Mutating a minibinder against an EthD domain-containing protein

The target was an EthD domain-containing protein from Herpotrichiellaceae.

Target sequence: MATKQKVLRVSMYLKRNPNLTEEEFNHYWSHVHGPLVRPLVEKYGILKYTQYHTSSAVQQSTMAAWPELKALDVTPYDGVAEFLVRDNVEGIKRSRDDPFFVEKVRPDEEKFFDVKGMAWTIGWEEVYVLDGKIVSDEEAWRHAP

Starting binder sequence: SKSPANMDLSQFKDPKERKFMEKMQRLYRKVISEDGDEGFSKLDPEDQEFYRDNLVTFFKLFREANQ

Predicted starting complex, target first:
Amino acid sequence: MATKQKVLRVSMYLKRNPNLTEEEFNHYWSHVHGPLVRPLVEKYGILKYTQYHTSSAVQQSTMAAWPELKALDVTPYDGVAEFLVRDNVEGIKRSRDDPFFVEKVRPDEEKFFDVKGMAWTIGWEEVYVLDGKIVSDEEAWRHAP
Amino acid sequence: SKSPANMDLSQFKDPKERKFMEKMQRLYRKVISEDGDEGFSKLDPEDQEFYRDNLVTFFKLFREANQ
Repeated sequence: MATKQKVLRVSMYLKRNPNLTEEEFNHYWSHVHGPLVRPLVEKYGILKYTQYHTSSAVQQSTMAAWPELKALDVTPYDGVAEFLVRDNVEGIKRSRDDPFFVEKVRPDEEKFFDVKGMAWTIGWEEVYVLDGKIVSDEEAWRHAP
Repeated sequence: SKSPANMDLSQFKDPKERKFMEKMQRLYRKVISEDGDEGFSKLDPEDQEFYRDNLVTFFKLFREANQ
């Protein structure tokens, strides 16, 4: 019987730099910062890098269409950067030790988000439904983005 | 309009500032012409660096002009 392996997720919860509007933050993150990060993600074998933009405009339009959601708490963050790795976080650790991260990526982070206000979570991810289909445990590990 | 892409640049009276805003607006339009980072990735390396280095200043000047 094969041993099941876990996919780990590292999430960075971002508060925009107070000198930027939400739109400016989202623009910088998507168009300028994302491309700086992408080569490191590929170099260190990180399985997936995504940006979750928690736009207040999307939240407001959603609550207008679904008023019962107004009773729910909304997090204080403007977005979440997510990194998926297999088995351990060594690839992420090594990417942050890379001179390119230290010299280029880290200084760029300070331009658009509040590094001191950032929060982290580290945990494992299990996939039960993918693209609208129920997945087996074996299939879930092989098809994790 | 409240978009940097549509801003009237004649309001910038200093010639050096107006030329800066003209270049940044042109680059901004190219960047937003496609979803995600594809528009930025199509800029040549020199324009990518200029955009990265000056985008926050561009946003500041845009906001000041639209207060």

All structures and outcomes here were predicted by a structural model and, though plausible, have not been verified by experiment.

Round 1 tried F40W+R52I on the starting binder, the first baseline. F40, in helix 2, lay against target H31, V32 and P35, and R52, in helix 3, against target V32 and L36. Computed binding went down sharply. No reliable complex emerged, so the cause was uncertain, though a bulkier ring or a short, branched side chain may have fitted poorly around target V32.

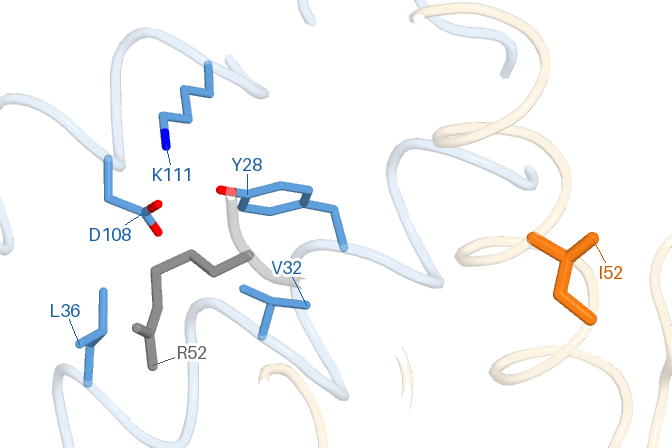
R52I overlaid on the earlier pose, with the old side chain gray, the new one orange, and target residues including V32 and L36 blue. In every panel, a dashed line is a polar contact in that particular model; only those that persist from model to model count as bonds in the text.

Round 2 made E34D+L55Y. Binder loop residue E34 grazed target H31, while L55 in helix 3 rested on target Y28. The variant scored below the baseline. D34 had no stable contact, but Y55 reached target L20, E24, H27 and Y28 and hydrogen-bonded to the E24 backbone. Binder R52 traded target L36 for D108 and K111, and binder F40 lost target H31 and P35. The larger tyrosine may have gained its contacts by shifting the binder.

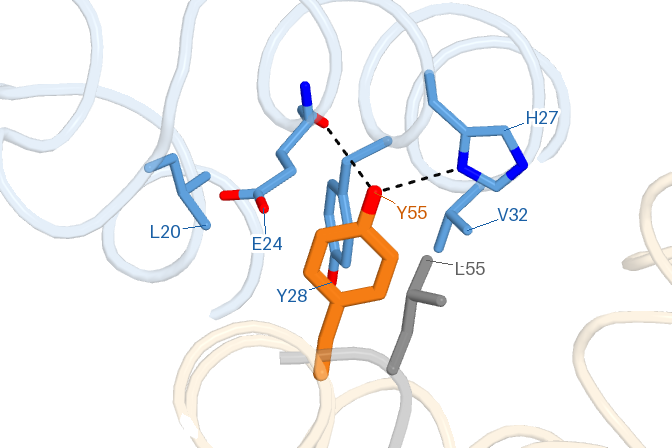
L55Y among target L20, E24, H27, Y28 and V32.

Round 3 combined V31A+R63S. V31, in helix 1, touched target H31; R63, in helix 3, lay along target E24, formed a salt bridge with it and hydrogen-bonded to the backbone of target N19. The pair was predicted to be very harmful. The binder could not be placed with confidence, perhaps because the shortened side chains no longer reached their partners.

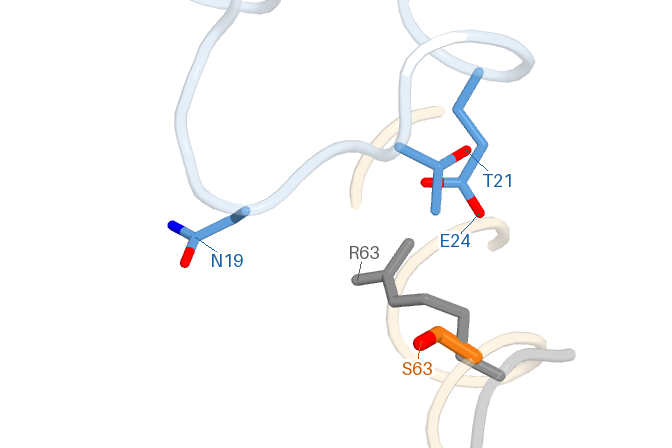
R63S with target N19, T21 and E24.

In round 4 the mutations were I32V+Y51G. I32, in helix 1, only brushed target H27, whereas Y51, in helix 3, hydrogen-bonded to that histidine and contacted target V32. The change was expected to reduce affinity greatly. No convincing pose remained. Glycine, which removes the whole side chain and tends to destabilize helices, was the likelier cause, although it was not tested alone.

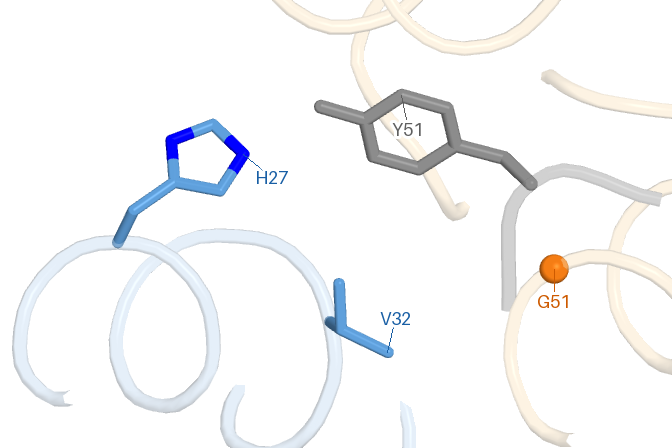
Y51G beside target H27 and V32.

Round 5, Y28N+F59R, replaced two binder aromatics: Y28 in helix 1, which leaned on target H27, and F59 in helix 3, which covered target E24 and H27. It scored far below the baseline. The model found no dependable arrangement, possibly because polar replacements could not reproduce the ring packing around the histidine.

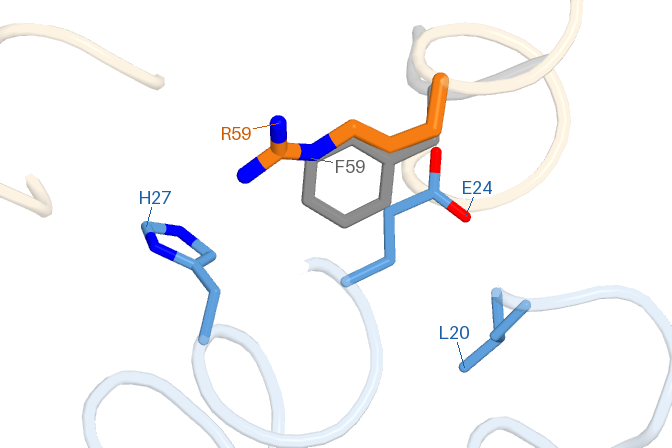
F59R with target L20, E24 and H27.

Round 6 introduced E34L+R63M, at the glutamate skimming target H31 and the arginine holding target N19 and E24. Computed binding fell steeply. There was no trustworthy complex to inspect, but methionine, despite its length, could have supplied neither arginine's charge nor its side-chain hydrogen bonds.

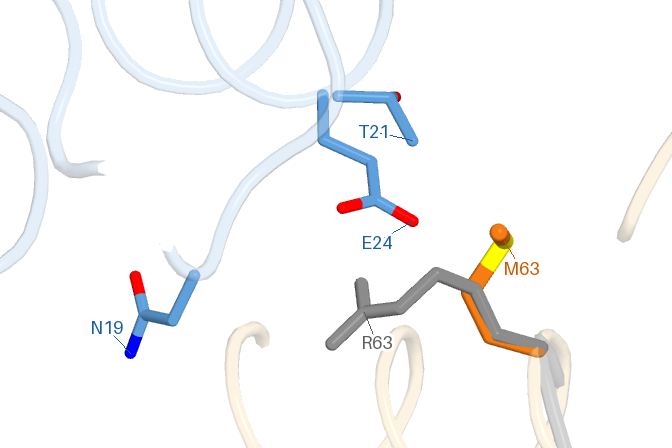
R63M superposed on the earlier pose, near target N19, T21 and E24.

Round 7 tested D37G+R52M. Binder loop residue D37 sat against target P35 and paired with target R38, while R52 lay on target V32 and L36. Computed binding went up, and this became the baseline. G37 touched the target only lightly; M52 kept both hydrophobic contacts and added a backbone hydrogen bond to target K111. Binder G36 lost its backbone hydrogen bond to target H31, but binder E38 and S41 now engaged target R38, by a salt bridge and a hydrogen bond respectively. A more flexible loop may have let helix 2 take over that arginine, though the two mutations' contributions could not be separated.

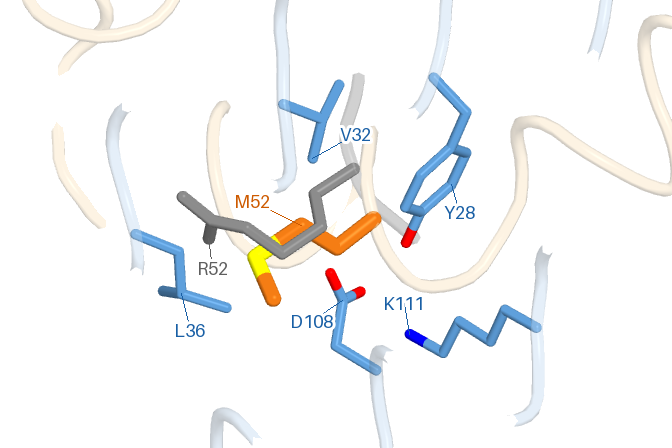
R52M with target Y28, V32, L36, D108 and K111.

Round 8 applied V31E+F59L to the valine on target H31 and the phenylalanine across target E24 and H27. A large reduction in affinity was expected. The binding geometry became uncertain; a charge at a packing position, the loss of the flat ring, or both could have been responsible.

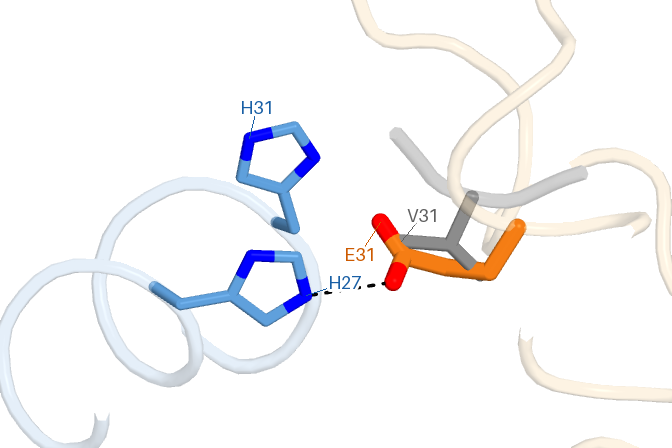
V31E next to target H27 and H31.

Round 9 brought E34R+F40W. E34 was at the fringe of target H31, and F40 nestled against target H31, V32 and P35. The result scored far below the baseline, with no reliable pose. Both tryptophan variants had now fared badly alongside different mutations, suggesting that the site had little room for a larger ring.

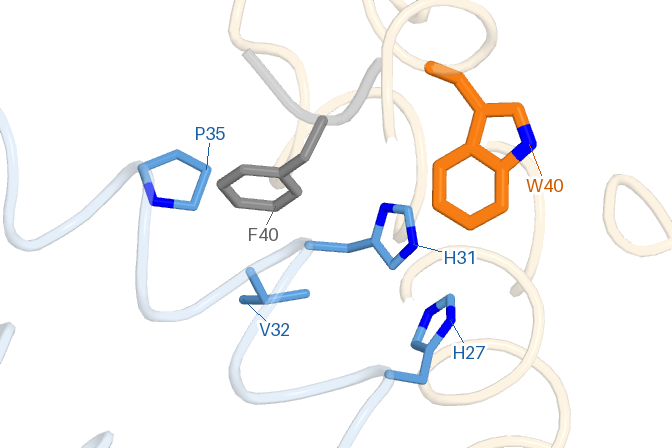
F40W laid onto the earlier pose, with target H27, H31, V32 and P35.

Round 10 made K2P+S41L. K2, near the binder's N terminus, had no persistent target contact, and S41, in helix 2, hydrogen-bonded to target R38. The pair was predicted to be helpful and was carried forward. L41 gave up that bond and settled on target P35, while P2 stayed uninvolved. Leucine against the nonpolar proline ring was a plausible explanation, although an indirect effect of K2P remained possible.

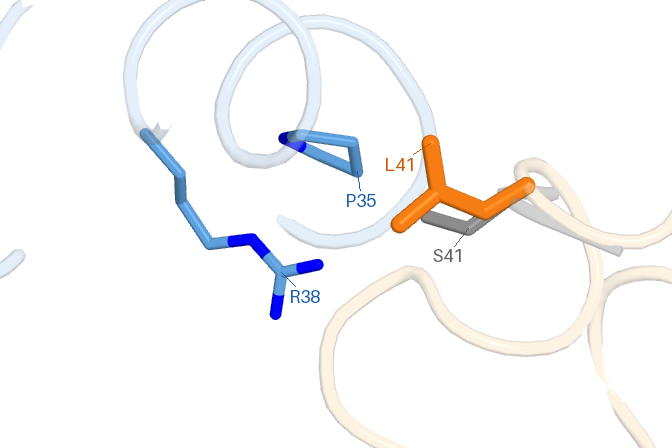
S41L beside target P35 and R38.

Round 11 tried V31S+E49H. V31 contacted target H31, and E49, in helix 3, formed a salt bridge with target K104. Computed binding dropped a long way. S31 made hydrogen bonds to target H31, including one through the backbone, while H49 scarcely reached the lysine. The new bonds apparently did not make up for the lost packing, the lost charge pair, or both.

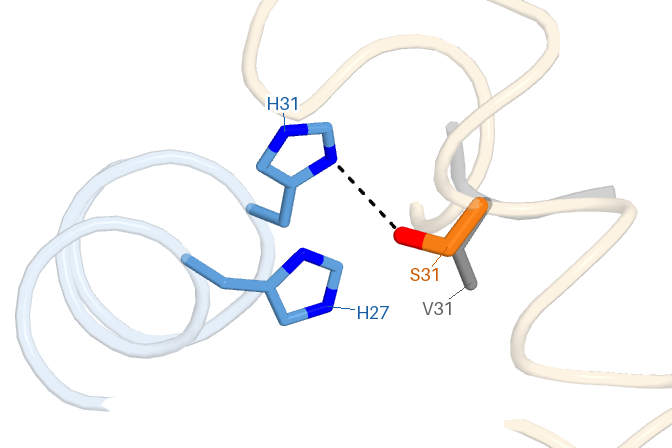
V31S with target H27 and H31.

Round 12 changed helix 3 with M52R+V56I. In this baseline M52 touched target L36 and had a backbone hydrogen bond to target K111, and V56 met target L20. The combination was expected to enhance affinity and became the baseline. The restored R52 lay over target V32 and L36 and formed a salt bridge with target D108, while I56 spanned target L20 and Y28. Either the charge pair or isoleucine's extra reach could have produced the gain.

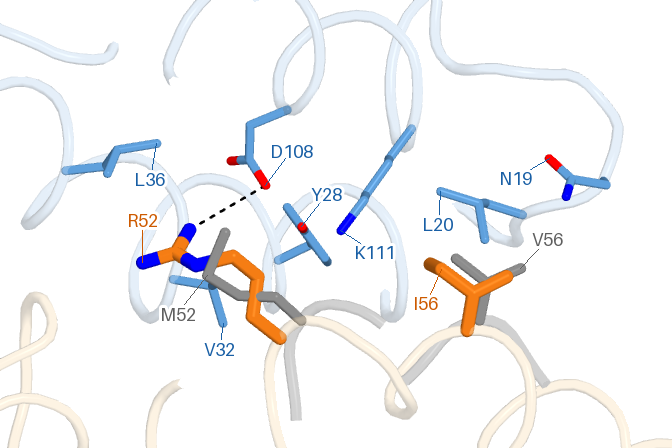
M52R+V56I with target residues including L20, Y28, V32, L36 and D108.

In round 13, L41F+R52N replaced the leucine on target P35 and the arginine contacting target V32, L36 and D108. It was predicted to be severely harmful. No well-defined complex formed in the model. Asparagine was probably too short to do arginine's job, and phenylalanine may have crowded the proline.

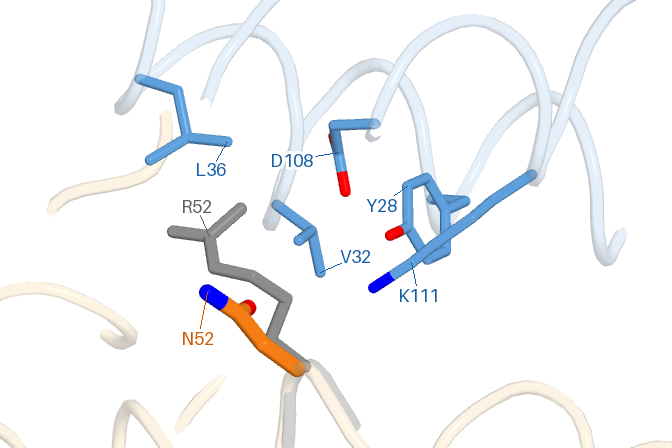
R52N near target Y28, V32, L36, D108 and K111.

Round 14 paired R52M+F59V. R52 had linked target V32, L36 and D108, and F59 had covered target E24 and H27. The variant scored far below the baseline. M52 kept the packing and exchanged the salt bridge for a backbone hydrogen bond to target K111. V59 reached only target E24, and binder I56 lost target Y28. Since methionine had been acceptable earlier, suspicion fell mainly on the missing ring at position 59.

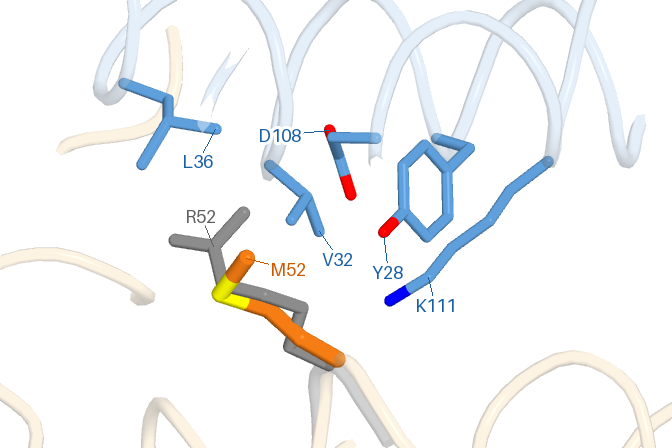
R52M among target Y28, V32, L36, D108 and K111.

Round 15 used R52L+D53F. Alongside R52, with its contacts to target V32, L36 and D108, binder D53 formed a salt bridge with target K111. Computed binding went down heavily. L52 retained only target V32, and F53 found no lasting partner. The loss of both salt bridges suggested that this charged edge of the target was poorly served by two hydrophobic side chains.

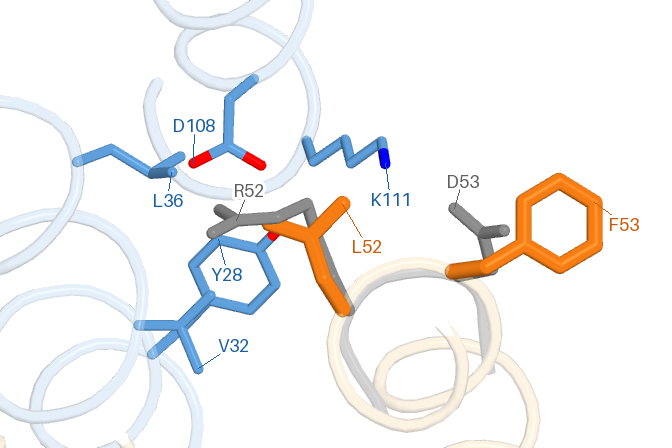
R52L+D53F with target Y28, V32, L36, D108 and K111.

Round 16 tested G36S+R63H. Binder loop residue G36 lightly touched target S30, H31, P35 and R38, and R63 held target N19 and E24. The pair was expected to reduce affinity and was not kept. S36 remained peripheral, and binder G37 gained a backbone hydrogen bond to target H31. H63 still contacted target E24 and hydrogen-bonded to it, but the salt bridge and the bond to target N19 were gone. A shorter, mostly neutral histidine seemed only a partial substitute for arginine.

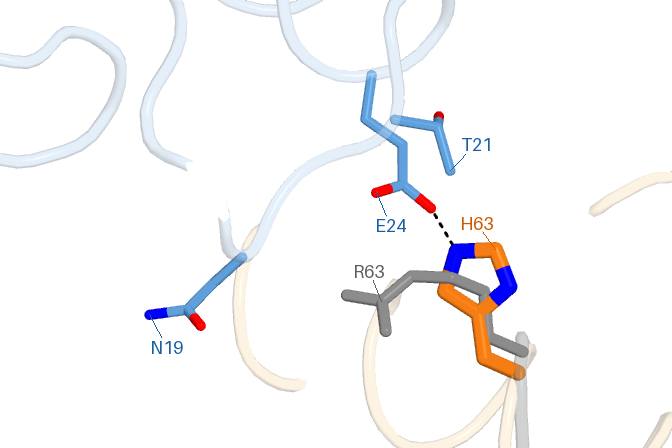
R63H beside target N19, T21 and E24.

The best design was the one from round 12. It carried K2P+D37G+S41L+V56I, with position 52 back to its original arginine, and it scored far above the start, with a confidently predicted interface.

Final binder sequence: SPSPANMDLSQFKDPKERKFMEKMQRLYRKVISEDGGEGFLKLDPEDQEFYRDNLITFFKLFREANQ

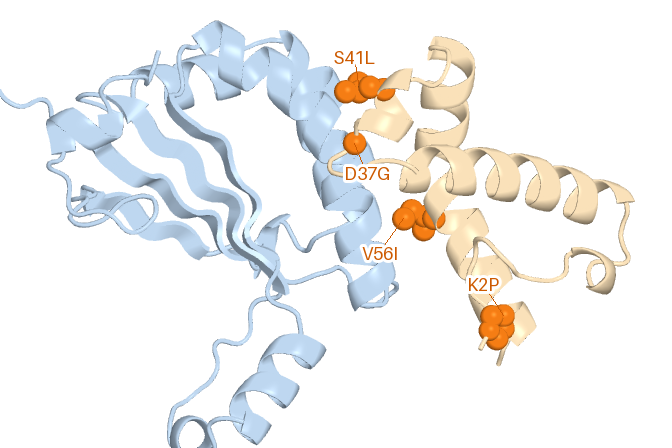
The whole final complex, with the target pale blue, the binder pale orange and the side chains that differ from the start as orange spheres.

Because mutations always came in pairs, preferences at single positions remained inferences. The predictions favored a binder with aromatic and aliphatic side chains along the target's helical surface from E24 to L36. Binder Y28, Y51, L55 and F59 surrounded target H27, with Y51 supplying a hydrogen bond. Binder V31 and F40 covered target H31, binder F40 and L41 met target P35, and binder I56 reached target L20 and Y28.

Around that core, the predictions favored complementary charges: binder E38 for target R38, binder D53 for target K111, and arginines at binder positions 52 and 63, long enough to pack while pairing with target D108 and E24. Methionine was tolerated at 52, and glycine was compatible with the loop at 37. The changes to avoid in the binder, by the same predictions, were removing the rings at 28, 51 or 59, enlarging 40, 41 or 55 beyond their final side chains, making 31 small or polar, putting short residues at 52, and giving up the charges at 49, 53 or 63.